The target is a polymerase beta nucleotidyltransferase domain-containing protein from Bacillales incertae sedis.

Target sequence: MVDLDKAIPMVIQVLNEQFSPYFIILFGSYAHGNRTPESDLDIAFLSEKESDLYVCFLTAQTLSEKIGVPVDLVDLQAASTVLRAQIMSTGKMIDVKDPLKKDKFHMYTYSQYARLNEERRPILERIAKEGKIFDR

Starting binder: SEKLDRAKEMLKNVFKKEFEENGGEDFINEDFIGQMAEAYIHVFLHFLKNDKDPEDIEEFRELILDMDEEDFDELRELMEEVVEEEQ

A model of the two together, with the target as the first chain:
């Protein structure tokens, strides 16, 4: 089992150096206290700009080596609306450099998710009639 | 405060109705709804405290799907009162 008291500072340091995130979230089994020895350490972050996917992958490998378990990194700039909403709702904030950016992202994510849900029911009907799925 | 709790409940009721009518993913629960309400309140308080443009308030209204103008006016008045109490 990973010692989170040691792992979290390592995650914060590496991510701050690499991506300067507004905030960092621990999610998945480690956030819910139902982790197993096989559990990955699931980390999400939001920065001003979308990270390069390969850089994100290499950063996850660096963290995995430092911590001793597989680390999955999610760049919230690149995540789908559903994944964003899931992470923001079920995760735990482990670092918040910009509380206002965090709350704005939270609000917009929930609004986008709420709109997606409203659109899914009438969108099935709209697709049958018009063939459109865009919100504008 | 009691006004902040009331504003939170107003938002939770609107969001709950939205997801009850349209469904959603498995993580849609009372915690999700509460977090939505808290995020909206926090951003709205920040805007009110920092002399934000009336156009930003209209943006907030548009971000809350299915809240009518009367309910939003009540929410805004509650939030403005919260700001006044903190000063």
């Amino acid at each position: 089992m990973v010692d989170l008291d040691k792992a979290i500072p390592m995650v914060i340091q590496v991510l701050n150096e690499q991506f300067s995130p507004y905030f960092i979230i621990l999610f998945g089994s480690y956030a819910h206290g139902n982790r197993t020895p096989e559990s990955d350490l699931d980390i999400a972050f939001l920065s001003e700009k979308e990270s390069d996917l390969y850089v994100c992958f290499l950063t996850a490998q660096t963290l995995s080596e430092k911590i001793g378990v597989p680390v999955d990194l999610v760049d919230l700039q690149a995540a789908s609306t559903v994944l964003r909403a899931q992470i923001m709702s079920t995760g735990k904030m482990i670092d918040v450099k910009d509380p206002l950016k965090k709350d704005k992202f939270h609000m917009y994510t929930y609004s986008q998710y709420a709109r997606l849900n409203e659109e899914r029911r009438p969108i099935l009907e709209r697709i049958a009639k018009e063939g459109k799925i865009f919100d504008r | 405060s009691e006004k902040l709790d009331r504003a939170k409940e107003m938002l939770k009721n609107v969001f709950k109705k939205e997801f009850e009518e349209n469904g959603g993913e498995d993580f849609i629960n009372e915690d999700f709804i509460g977090q939505m309400a808290e995020a909206y309140i926090h951003v709205f308080l920040h805007f009110l405290k920092n002399d934000k443009d009336p156009e930003d308030i209209e943006e907030f209204r548009e971000l809350i799907l299915d809240m009518d103008e009367e309910d939003f006016d009540e929410l805004r008045e509650l939030m403005e009162e919260v700001v006044e109490e903190e000063q």

All structures and binding effects here are computed, and only experiments could confirm them.

## Mutant 1

Q: What does F19V/L65P do to the starting binder?

A: It ranks worse. In helix 1, F19 lies against target Y113, A114 and N117, while the smaller valine only grazes target Y110. Proline gives up L65's contacts with target A114 and R115, and may also strain helix 3.

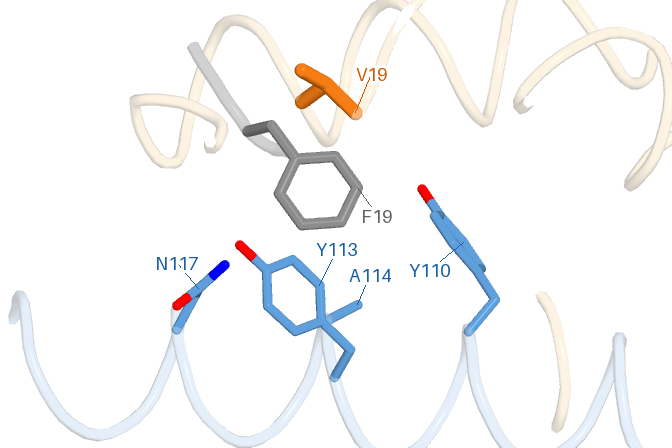
F19V beside target Y110, Y113, A114 and N117, with the old side chain gray, the new one orange and target residues blue. Dashes in these pictures mark polar contacts in a single prediction; a bond that most other predictions lack is treated as absent in the text.

## Mutant 2

Q: How does Y40M/L65Y fare?

A: Predicted affinity falls sharply. In helix 2, methionine keeps Y40's contact with target M107 and adds Y110. Y65 trades target A114 for a hydrogen bond to E118. These contacts don't explain so large a drop.

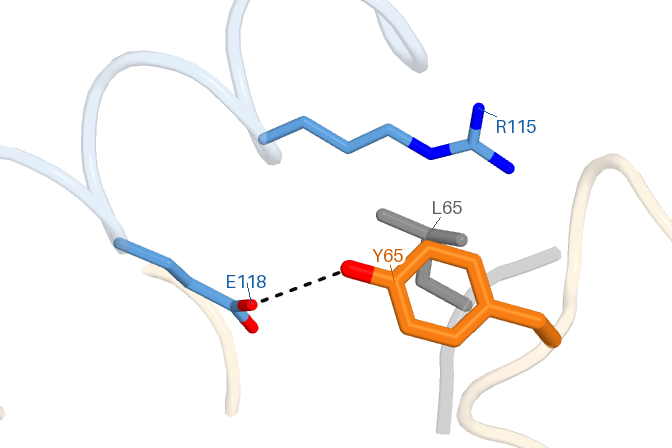
L65Y near target R115 and E118, with the old binder laid onto the new pose.

## Mutant 3

Q: What comes of E18K/F32L/A39L?

A: It underperforms in silico. K18 removes a like-charge pairing with target E118, and L39 touches more of the target than alanine does. However, L32 loses phenylalanine's packing against target Y110 and Y113, which may outweigh those gains.

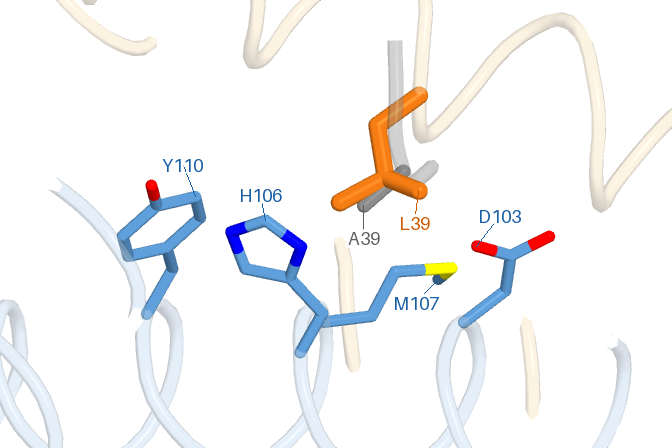
A39L with target D103, H106, M107 and Y110.

## Mutant 4

Q: What about F27Y/I28V, in the loop after helix 1?

A: The predicted effect is negative. Y27 leaves target Y113 for S89 and T90, and the shorter V28 hardly reaches Y113. Uncovering that aromatic ring is a plausible cost.

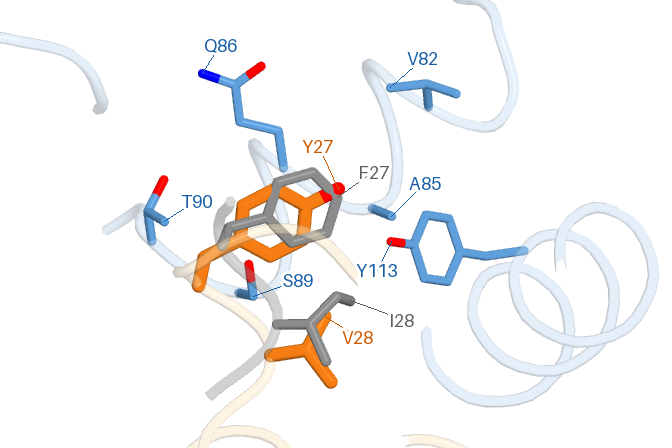
F27Y/I28V with target V82, A85, Q86, S89, T90 and Y113.

## Mutant 5

Q: How does helix 2 take V43I/H46V?

A: The mutant ranks far worse and cannot be placed reliably on the target. V43 normally nestles against target D103, K104 and M107, and H46 against L100. Isoleucine might crowd its site, or valine fall short of L100.

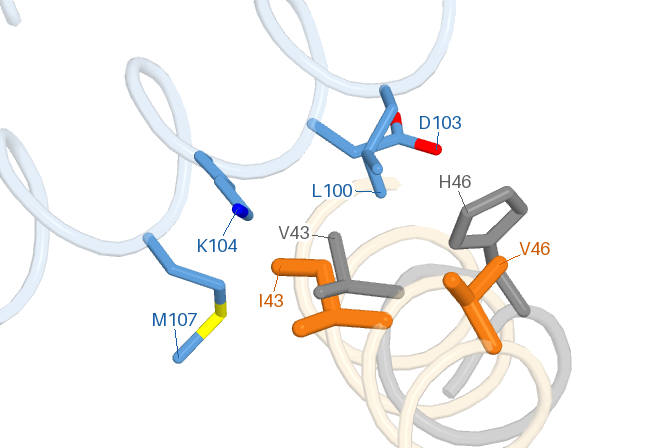
V43I/H46V with target L100, D103, K104 and M107.

## Mutant 6

Q: What happens with N22F/F60Y?

A: Predicted affinity falls. F22 adds target A114 and R121 to asparagine's contacts, but Y60 nearly loses target M107, whose nonpolar side chain suits phenylalanine. Binder G23 also loses its backbone hydrogen bond to target N117.

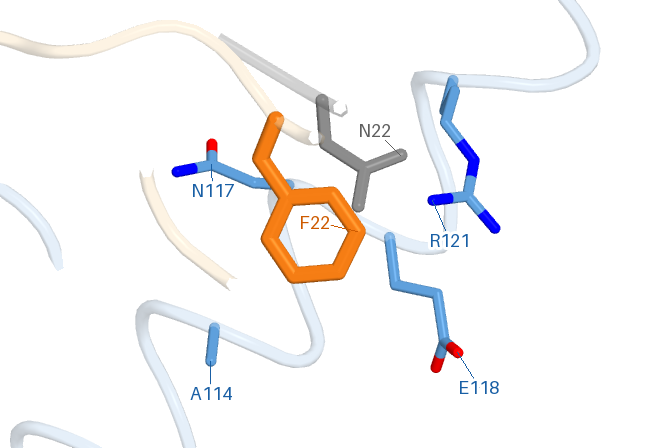
N22F with target A114, N117, E118 and R121.

## Mutant 7

Q: What is the effect of F19D/G23R?

A: The pair is predicted to destabilize the complex. Aspartate abandons F19's packing and just brushes target Y110. Arginine loses G23's hydrogen bond to target N117 and finds no lasting partner, perhaps because this loop needs glycine's flexibility.

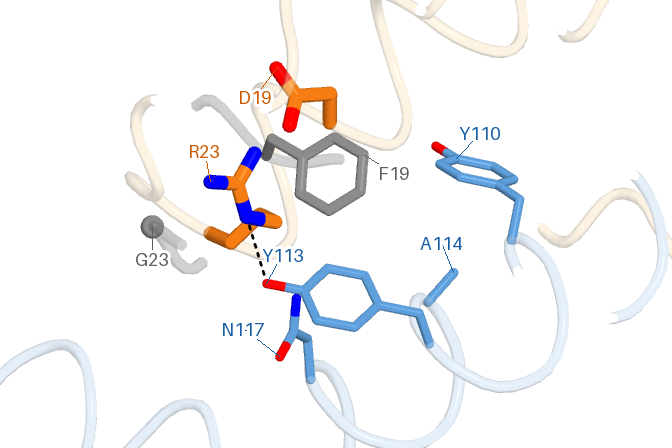
F19D/G23R with target Y110, Y113, A114 and N117.

## Mutant 8

Q: Where does E25R/L63W/L65M rank?

A: It ranks worse. Reversing the charge at loop position 25 turns a salt bridge with target R120 into a likely repulsion. W63 keeps target M107 but loses leucine's contacts with Y108 and S111, while M65 retains its predecessor's packing.

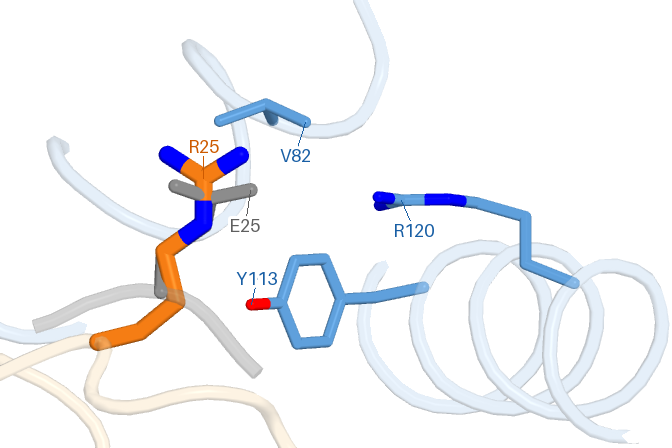
E25R with target V82, Y113 and R120.

## Mutant 9

Q: What does F27M/A39H/D66H do?

A: The predicted effect is strongly negative, with no dependable binding pose. The edits remove F27's ring from target A85, Q86 and Y113, add bulk beside target H106, and remove an acid near target E118. Their effects can't be separated.

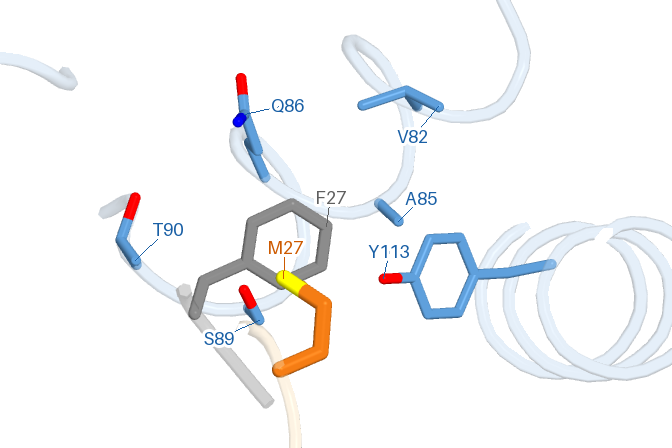
F27M with target V82, A85, Q86, S89, T90 and Y113.

## Mutant 10

Q: How does F27Y/Q35I compare?

A: It ranks about level, so the starting binder remains the best design so far. This time Y27 stays on target Y113. Isoleucine loses Q35's hydrogen bonds to target S89 and Y110, suggesting they are dispensable, though binder F32's new contact with target M88 may compensate.

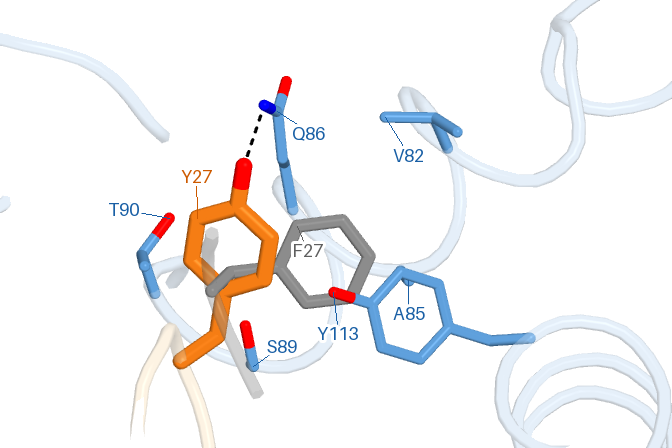
F27Y with target V82, A85, Q86, S89, T90 and Y113.

## Mutant 11

Q: And F27N/V43A/E59V?

A: It underperforms badly in silico, and its placement is uncertain. N27 lacks a ring to lay on target Y113, A43 offers less to target M107, and valine cannot make E59's hydrogen bond to target Y108. Any of these could matter.

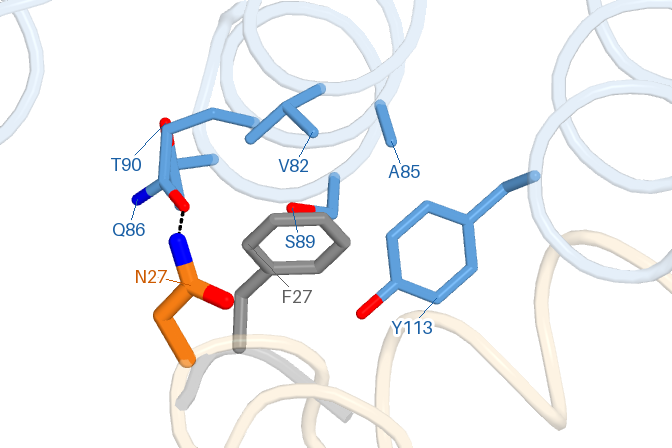
F27N with target V82, A85, Q86, S89, T90 and Y113.

## Mutant 12

Q: What follows from F19V/M36L?

A: Predicted affinity rises, and this becomes the best design so far. In helix 2, leucine keeps methionine's contact with target Y110 and adds H106. V19 again only grazes Y110, while binder E18 gains a hydrogen bond to it and binder F27 a backbone hydrogen bond to target S89. F19V also appears in mutant 1, so its partner edit seems to matter.

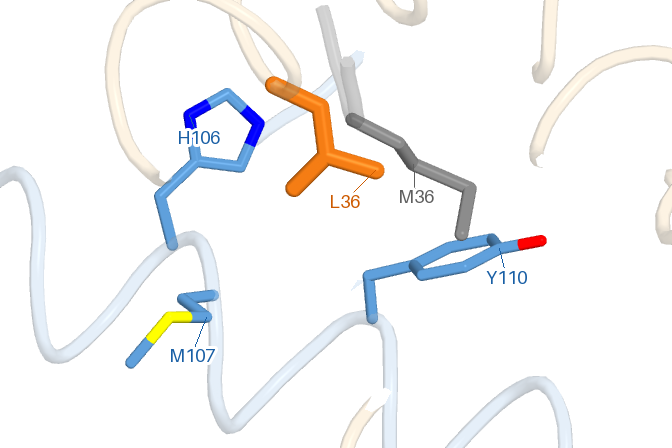
M36L with target H106, M107 and Y110.

## Mutant 13

Q: Building on mutant 12, what does F15V/E21D do in helix 1?

A: It ranks far worse. D21 preserves the backbone hydrogen bond to target R121, but valine largely loses F15's packing on target Y110. Binder E18's bond to Y110 goes too, so a loosened hold on that tyrosine may be responsible.

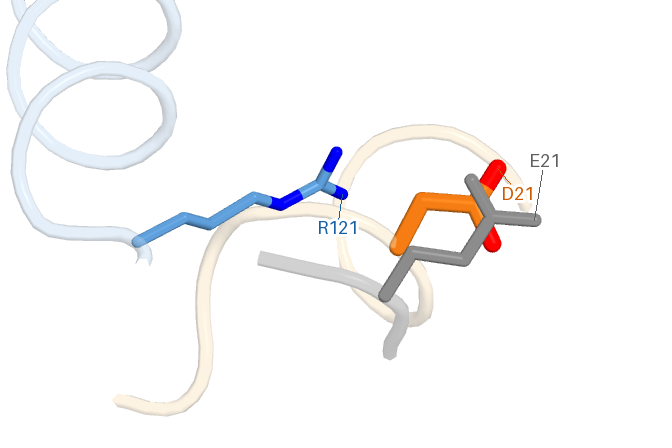
E21D beside target R121.

## Mutant 14

Q: How does Q35E/Y40I perform?

A: Predicted affinity falls steeply. Position 35 skims target H106 before and after, and I40 still touches target M107. Binder F27's bond to target S89 and F32's contact with target M88 disappear, hinting at a shifted fit.

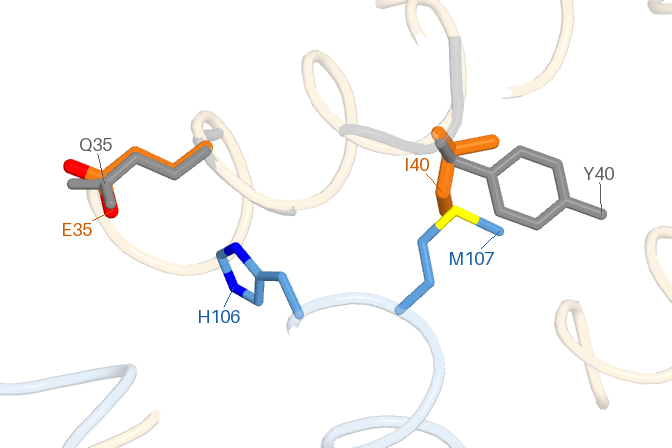
Q35E/Y40I with target H106 and M107.

## Mutant 15

Q: What about Q35E/F47Y?

A: The pair is predicted to stabilize the complex and is carried forward. F47 in helix 2 has no consistent target contact, whereas tyrosine rests against target K104, with a hydroxyl suited to lysine's charged tip. E35 stays peripheral. Since mutant 14 shares Q35E, Y40I looks the likelier problem there.

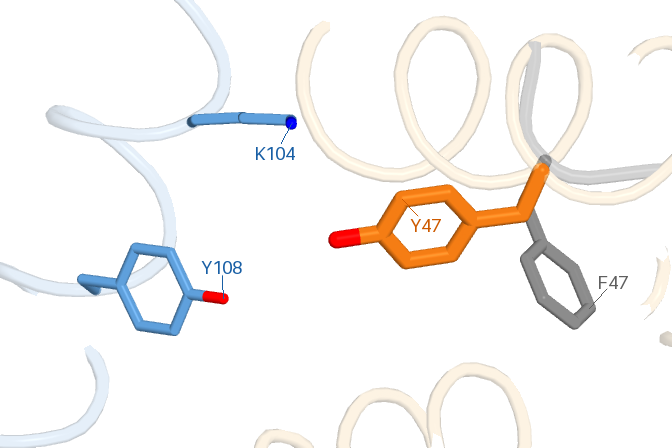
F47Y with target K104 and Y108.

## Mutant 16

Q: What does adding L36I/H42R/D51G do?

A: It outperforms mutant 15 in silico and becomes the best design so far. In helix 2, arginine turns H42's hydrogen bond with target D103 into a salt bridge, despite the nearby positive target K102. I36 keeps target H106 and Y110, and loop position 51 has no stable contact either way. The salt bridge is a plausible contributor, but it isn't tested alone.

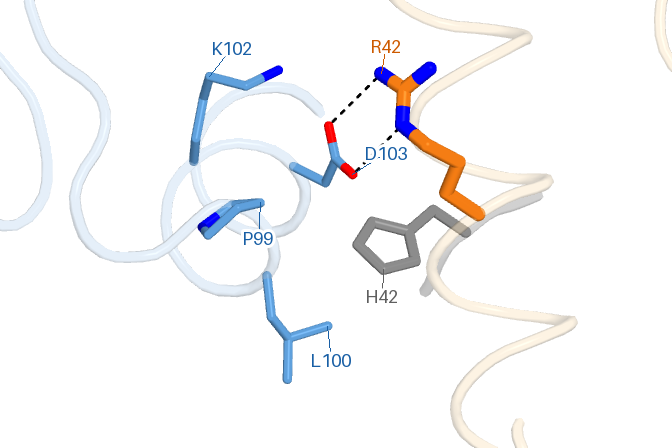
H42R with target P99, L100, K102 and D103.

## Mutant 17

Q: How does that design respond to F15Y/V43M?

A: Its predicted affinity falls a long way. Y15 still packs against target Y110 but loses the backbone hydrogen bond. The longer M43 reaches target K104 while binder Y47 loses hold of it, suggesting that methionine crowds out the tyrosine.

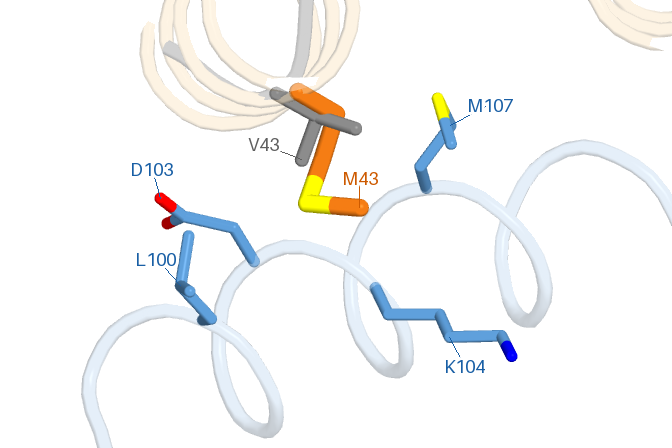
V43M with target L100, D103, K104 and M107.

## Mutant 18

Q: What is the result of F15V/H46K?

A: It ranks worse. K46 keeps histidine's contact with target L100. V15 touches target Y110, but hydrogen bonds to it from binder positions 15 and 18 are lost, echoing mutant 13.

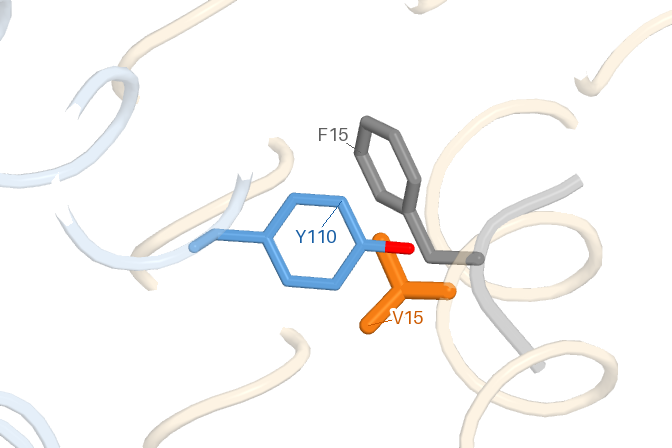
F15V beside target Y110.

## What the target wants

The best design overall is mutant 16, which carries F19V/Q35E/M36I/H42R/F47Y/D51G. It ranks far better than the start, and its interface is predicted with confidence.

Final binder: SEKLDRAKEMLKNVFKKEVEENGGEDFINEDFIGEIAEAYIRVFLHYLKNGKDPEDIEEFRELILDMDEEDFDELRELMEEVVEEEQ

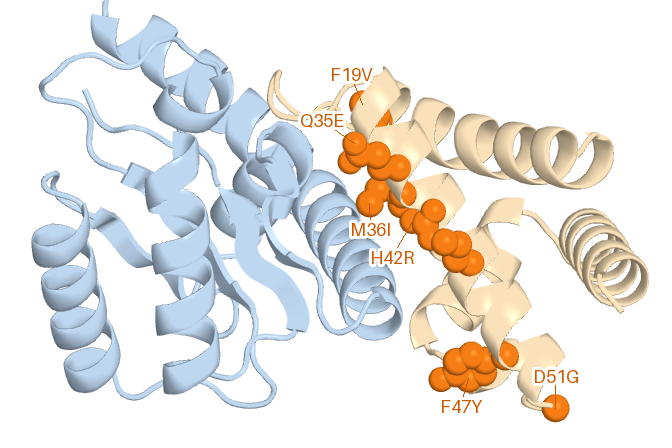
The final complex, with the target pale blue, the binder pale orange and side chains that differ from the start as orange spheres.

The predictions favor covering the target's aromatic and nonpolar side chains. Binder F15 and a leucine or isoleucine at 36 pack against target Y110, and binder I28 against target Y113. Binder F27 and F32 cover the target stretch from V82 to S89, while binder Y40, V43 and F60 gather around target M107.

Around this packing, they favor complementary polar groups: binder E25 for target R120, R42 for D103, Y47 for K104 and E62 for R115, with binder G23 bonding through its backbone to target N117. Binder position 35 seems tolerant.

Edits to avoid, judging from these predictions, include a positive charge at binder position 25, a non-aromatic residue at 27 or 40, and any of the replacements tried at 15, 43 or 65. Because the edits always come in groups, these preferences remain inferences.